# Designing a minibinder against adamalysin-2

The target is adamalysin-2, a snake venom metalloproteinase from Crotalus adamanteus.

Target sequence: QQNLPQRYIELVVVADRRVFMKYNSDLNIIRTRVHEIVNIINGFYRSLNIDVSLVNLEIWSGQDPLTIQSSSSNTLNSEGLWREKVLLNKKKKDNAQLLTAIEFKCETLGKAYLNSMCNPRSSVGIVKDHSPINLLVAVTMAHELGHNLGMEHDGKDCLRGASLCIMRPGLTPGRSYEFSDDSMGYYQKFLNQYKPQCILNKP

Starting minibinder sequence: GLEEIKAAIKLTMKQLDEVKDDPEKRKERRDLKYRLYELVERKMDVELGPKGVATQFFRPPEDDDSDADDKQLNKVIAELQ

Predicted structure:
Amino acid sequence: QQNLPQRYIELVVVADRRVFMKYNSDLNIIRTRVHEIVNIINGFYRSLNIDVSLVNLEIWSGQDPLTIQSSSSNTLNSEGLWREKVLLNKKKKDNAQLLTAIEFKCETLGKAYLNSMCNPRSSVGIVKDHSPINLLVAVTMAHELGHNLGMEHDGKDCLRGASLCIMRPGLTPGRSYEFSDDSMGYYQKFLNQYKPQCILNKP
Amino acid sequence: GLEEIKAAIKLTMKQLDEVKDDPEKRKERRDLKYRLYELVERKMDVELGPKGVATQFFRPPEDDDSDADDKQLNKVIAELQ
Repeated sequence: QQNLPQRYIELVVVADRRVFMKYNSDLNIIRTRVHEIVNIINGFYRSLNIDVSLVNLEIWSGQDPLTIQSSSSNTLNSEGLWREKVLLNKKKKDNAQLLTAIEFKCETLGKAYLNSMCNPRSSVGIVKDHSPINLLVAVTMAHELGHNLGMEHDGKDCLRGASLCIMRPGLTPGRSYEFSDDSMGYYQKFLNQYKPQCILNKP
Repeated sequence: GLEEIKAAIKLTMKQLDEVKDDPEKRKERRDLKYRLYELVERKMDVELGPKGVATQFFRPPEDDDSDADDKQLNKVIAELQ
């Protein structure tokens, strides 16, 4: 294990109207599911000495304030613009992940900007609510957050012992997932090059 | 560039057509499917202008050969034509 410094990510999760409707407008089900997903993500990130905390869950029960489209590229761009505007009027948050029930083109499960943690516009990712299994959605969200932290893709067949590598370009359902050594190296390089200040201090 | 991505899409679609009915090339067909998806996403990214993005796809287990008539793949191919 490398000498990775302790870092803290204050995460916002946004559930869109499609997610709200998917779960029959039951806020408690959505809240429970998102808390479980973030707990799993926090577990993945322990190997990187990162504490991930859900500091806000926003559920859009009415019209979404941004355009969510089957184009994942358009949707990611819209989320970034929305996050930047929200930050102008509220306390700074480190990262926002959109959870949506839209069907993205090309079987896309998620998309994120690389090397973007702490950036007002681009510290974002989008995640499809693609499985009733919390572990699988958590892997996708951890994957997108990993891109924000500078991680590039692993090889398509990457394994870490018995675990599937989180940064594989494709999600294959399995029982356990871990970050690879390459992921840790990418993250260390990101810290050295970008020096993201928003994740230094314990919340 | 965009022209290189378009050329790679055309080549990948040709390769998919060459193996579409060969049961012995199931793995190759699957790999070409996901290469096509990646190229289509890159094309849209170039057209929108953002740089430094990455995408995750669903990739079923290798032994999951559900439906030779893959509806999602066929839809993507039709939109490219």

All structures here are computer models, and every effect on binding is predicted from them rather than measured.

1. The first design puts asparagine in place of Gly52 and aspartate in place of Pro61, both in binder loops. The starting sequence serves as the reference, the best design so far, but it has no reliable position on the target, so what these residues touch is unknown. Predicted affinity stays just as poor. The new design cannot be placed with confidence either, and neither replacement is kept.

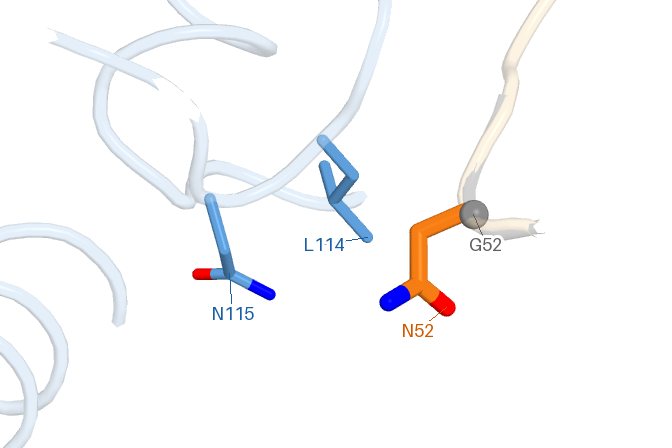
Asparagine in place of binder Gly52 near target Leu114 and Asn115, with the old side chain in gray, the new one in orange and target residues in blue. Here and below, any dashes link polar atoms that lie close in one sampled model; the text counts only contacts that most of the models share.

2. Next come threonine in place of Glu41, in the binder's second helix, and leucine in place of Gln56, in its strand. Neither original residue has a known partner on the target. The modelled interaction is no stronger. Removing a charge and making the strand more hydrophobic leaves the binding mode unresolved, and the reference stands.

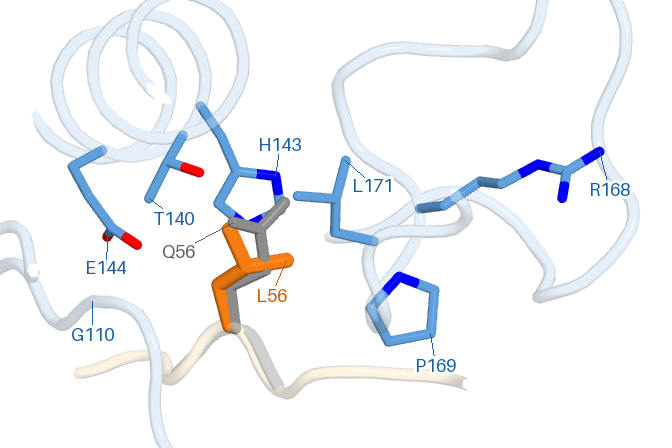
Leucine in place of binder Gln56, with target residues including Thr140, His143 and Leu171.

3. This design combines glutamate in place of Asp17, in the binder's first helix, with phenylalanine in place of Gln56. No contacts can be assigned to the old side chains. The predicted effect is neutral. With a longer acid at one site and an aromatic ring at the other, the binder still lacks a dependable orientation, and both replacements are dropped.

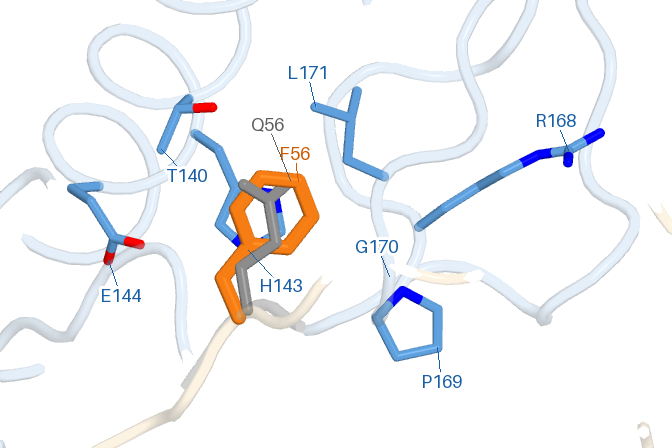
Phenylalanine in place of binder Gln56, with target Thr140, His143 and Pro169 among the residues drawn.

4. Leucine goes in place of Tyr37, a residue of the binder's second helix whose contacts in the reference are uncertain. Predicted affinity neither rises nor falls. The side chain loses its ring and hydroxyl group, but comparing two equally poor designs says little about the value of either. Tyrosine stays.

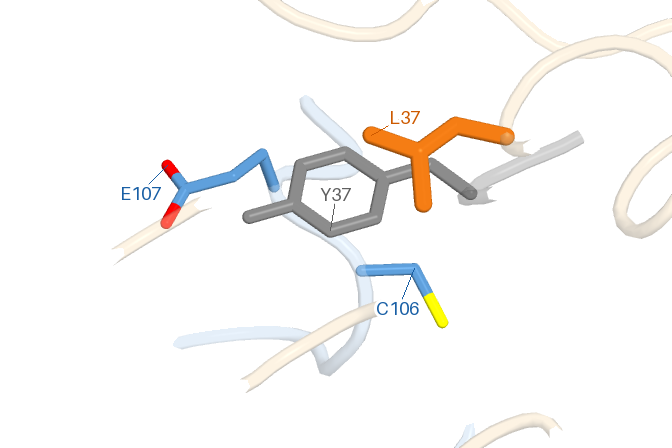
Leucine in place of binder Tyr37, beside target Cys106 and Glu107.

5. The binder receives tyrosine in place of Leu48, in the second helix, and isoleucine in place of Val53, in the strand. What the original pair touches is unknown. The modelled interaction remains as weak as before. Extra bulk at these sites produces no well-defined complex, so the reference is unchanged.

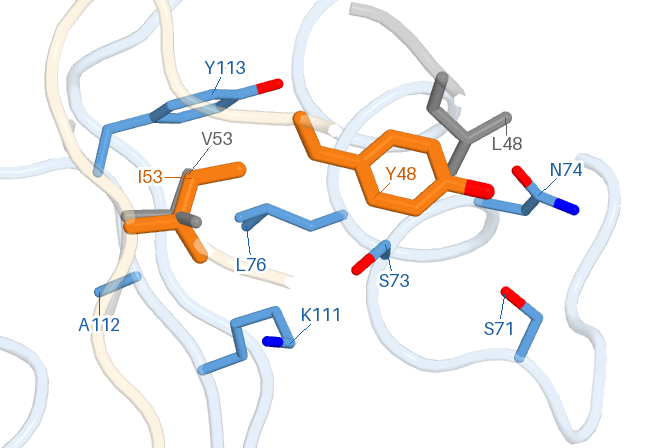
Tyrosine in place of binder Leu48 and isoleucine in place of Val53, with target residues including Ser73, Leu76 and Tyr113.

6. Here leucine is tried in place of Glu41, which has no established contacts from its position on the binder's second helix. This is predicted to leave binding equally poor. Trading the acid for a hydrophobic side chain does not settle where the binder sits, and glutamate is retained.

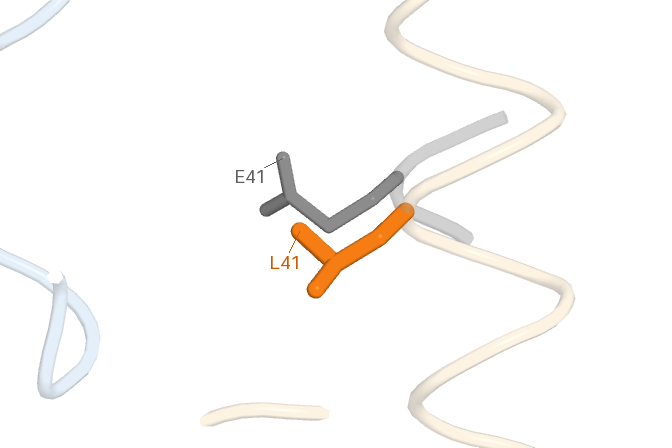
Leucine in place of binder Glu41, with the old binder laid onto the new pose and no target residue close enough to draw.

7. Phenylalanine in place of Gln56 is now tested alone, again with no known partners for the binder's glutamine. Predicted affinity does not move. The model offers no trustworthy contacts for the ring, and the starting sequence remains the reference.

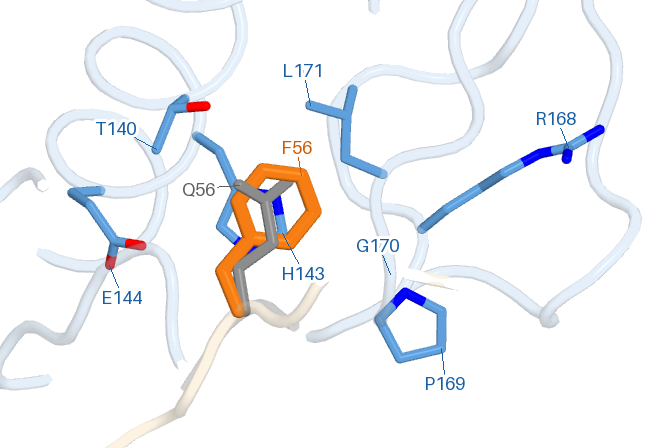
Phenylalanine in place of binder Gln56, shown with target residues including His143, Gly170 and Leu171.

8. This design pairs asparagine in place of Leu48 with phenylalanine in place of Gln56. The surroundings of both binder residues are undefined in the reference. Once more the predicted effect is neutral. Adding a polar helix residue alongside the aromatic strand residue leaves the docking uncertain, and neither is carried forward.

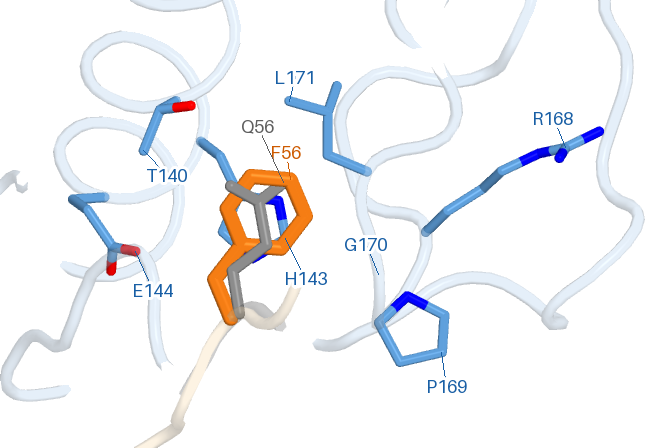
Phenylalanine in place of binder Gln56, near target residues including Thr140, Glu144 and Pro169.

9. Valine goes in place of Gln56, whose contacts from the binder's strand are still unknown. The modelled interaction gets neither stronger nor weaker. Valine generally suits strands, but that preference appears insufficient to position this binder, and the replacement is set aside.

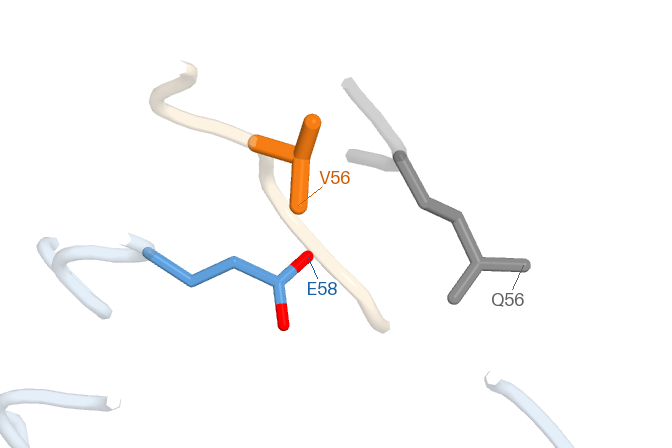
Valine in place of binder Gln56, with the old binder laid onto the new pose and target Glu58 drawn.

10. Leucine is introduced twice, in place of the binder's loop residue Gly52 and its strand residue Gln56. Neither has assignable contacts in the reference. Predicted affinity holds at the same low level. The added hydrophobic surface brings no convincing fit, so both replacements are discarded.

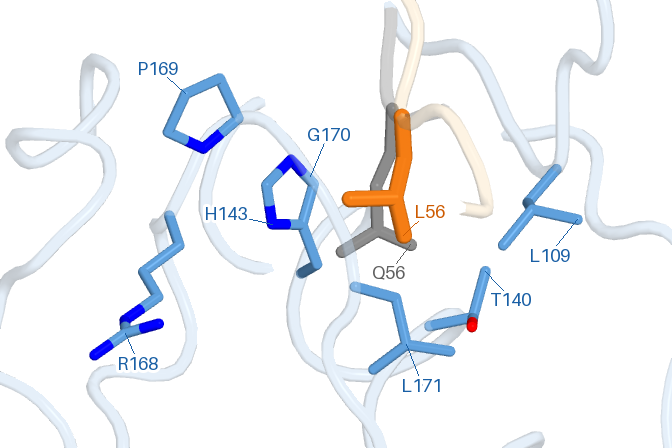
Leucine in place of binder Gln56, with target residues including Leu109, His143 and Leu171.

11. Aspartate goes in place of Met44, a residue of the binder's second helix with no known partner on the target. Predicted affinity rises sharply. The binder now takes a well-defined position, in which Asp44 forms a salt bridge with target Lys105. A likely explanation is that this charge pair, which methionine cannot make, helps select one orientation and lets the rest of the interface fall into register. This design becomes the reference.

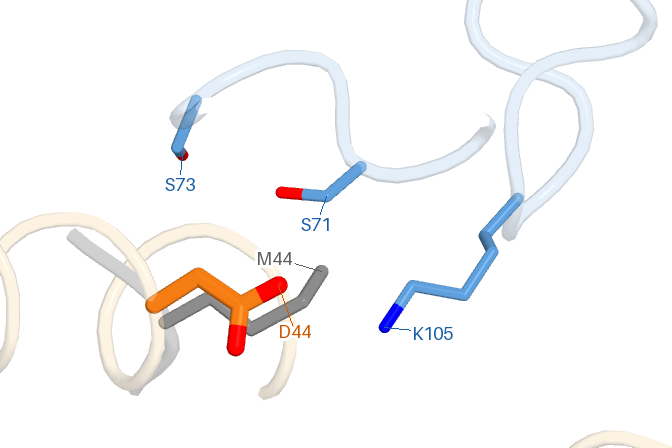
Aspartate in place of binder Met44, with target Ser71, Ser73 and Lys105.

12. With Asp44 retained, histidine is tried in place of Gln56. In the reference, this binder residue makes backbone-to-backbone hydrogen bonds with target Leu109 and Gly110, while its side chain hydrogen-bonds to target Thr140 and His143 and rests against the latter. The modelled interaction is about as strong as before. His56 gives up those contacts, instead lying against target Lys111 and bonding through its backbone to target His153. The whole binder shifts: its Asp44 gains a hydrogen bond to target Ser71, and its Tyr34 loses one to target Glu107. Binder Val53 moves from target Tyr113 to Leu114, taking over the backbone pairing that binder Gly52 had there. The gains and losses seem to cancel, and the reference keeps glutamine.

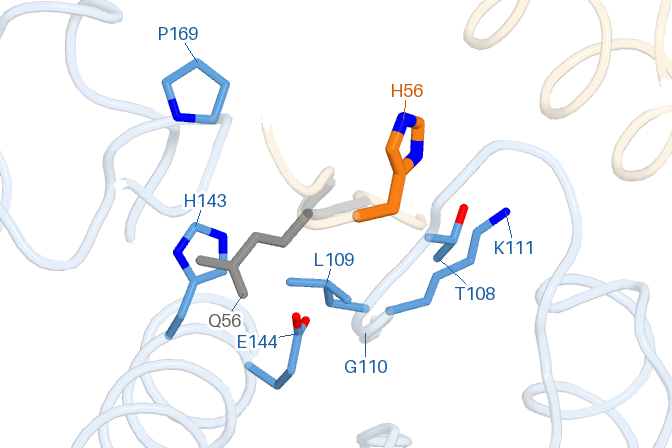
Histidine in place of binder Gln56, with target residues including Leu109, Gly110, Lys111 and His143.

13. Phenylalanine goes in place of Ala54, a binder strand residue that pairs its backbone with target Ala112 and touches target His147. Predicted affinity is essentially unchanged. Phe54 preserves both contacts and also reaches target Leu114, Glu152 and His153. Elsewhere, binder Pro50 meets target Tyr113, and the hydrogen bond from binder Tyr34 to target Glu107 disappears. The contacts do not clearly explain the lack of gain, though the ring's partly polar surroundings may offer little reward for burial. Alanine stays.

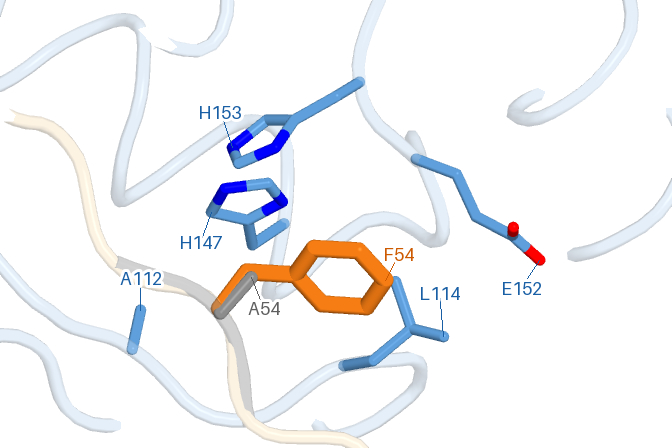
Phenylalanine in place of binder Ala54, with target Ala112, Leu114, His147, Glu152 and His153.

14. The Asp44 reference now receives phenylalanine in place of Gln56, the binder residue that hydrogen-bonds to target Thr140 and His143 and pairs with the target backbone at Leu109 and Gly110. The replacement is predicted to strengthen binding greatly. The backbone pairing survives, and the ring nestles among target Gly110, Thr140, His143, Pro169, Gly170 and Leu171. Binder Asp45 gains a backbone hydrogen bond to target Ser73, and binder Pro50 meets target Ser73 and Tyr113, although binder Tyr34 loses its bond to target Glu107. A large nonpolar ring probably fills this pocket better than the more polar glutamine or histidine. The same replacement brings no benefit in designs 3, 7 and 8, which suggests that the pocket pays off only once Asp44 helps position the binder. Phe56 joins the reference.

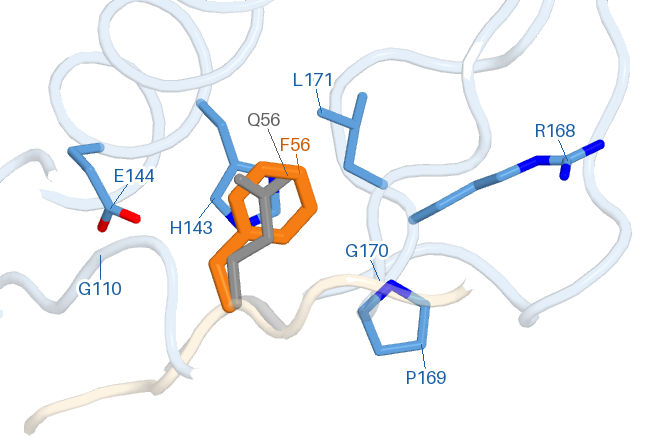
Phenylalanine in place of binder Gln56, with target residues including Gly110, His143, Pro169 and Leu171.

15. This design puts methionine in place of Pro50, in the loop before the binder's strand, and glutamate in place of Lys75, in its third helix. The proline touches target Ser73 and Tyr113, while the lysine has no lasting contact with the target. The modelled interaction gets stronger. Met50 keeps both of proline's partners and extends to target Leu76 and Asn77, whereas Glu75 also finds no steady partner. Binder Gln72 gains a hydrogen bond to the backbone of target Glu107. In exchange, binder Asp45 loses its backbone bond to target Ser73, and binder Val53 loses contact with target Leu76 and Ala112. Methionine's longer, flexible side chain is a plausible source of the gain, but the replacements arrive together and an indirect effect of Glu75 cannot be excluded. Both are kept.

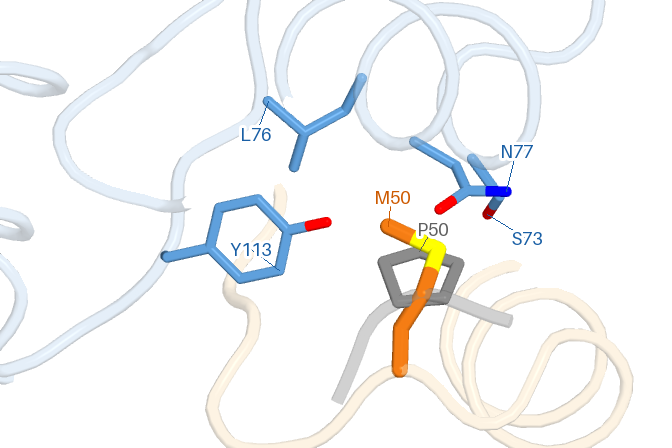
Methionine in place of binder Pro50, with target Ser73, Leu76, Asn77 and Tyr113.

Design 15 is the best overall. It carries Asp44, Met50, Phe56 and Glu75, has a confidently modelled interface, and is predicted to bind far more strongly than the starting minibinder.

Final sequence: GLEEIKAAIKLTMKQLDEVKDDPEKRKERRDLKYRLYELVERKDDVELGMKGVATFFFRPPEDDDSDADDKQLNEVIAELQ

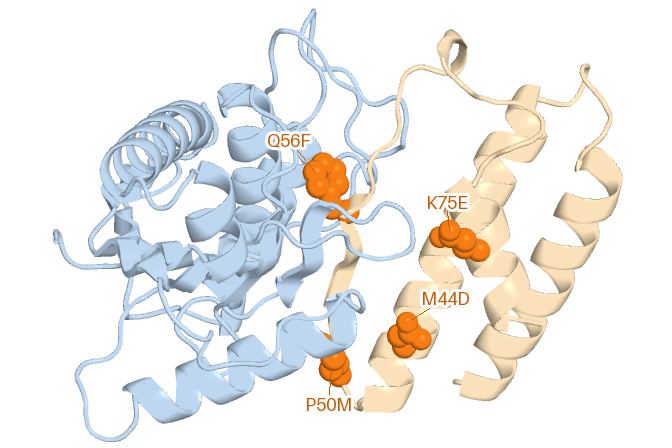
The whole final complex, with the target in pale blue, the binder in pale orange and the side chains that differ from the start as orange spheres.

So what does adamalysin-2 want from a binder? The predictions favor an acidic side chain at binder position 44, facing target Lys105, together with a nonpolar aromatic ring at position 56, in the pocket lined by target Thr140, His143, Pro169 and Leu171. Each gives a large predicted gain as a single replacement, the ring only when the acid is already present. A long, flexible hydrophobic residue at binder position 50, reaching target Leu76 and Tyr113, also looks favorable, although it is tested only alongside Glu75.

Around these side chains, the modelled interface rests on an extended stretch of binder backbone from Gly52 to Arg59, which hydrogen-bonds to the target backbone between Glu107 and Leu114 and at Pro169 and Leu171. The binder's second helix supplies matching charges, with Lys33 facing target Glu107, and Glu41 and Asp45 facing target Lys111. Binder Tyr37, Val40, Phe57 and Val76 gather around target Cys106. These features seem worth preserving, though their individual contributions are not established.

The predictions give no reason to choose histidine at binder position 56, where it leaves the pocket contacts behind, or to add bulk at position 54, where alanine does about as well as phenylalanine. They also caution against dismissing a replacement tested only in a binder with no settled position. For this target, they favor securing the orientation first and then filling the pocket while keeping the backbone pairing intact.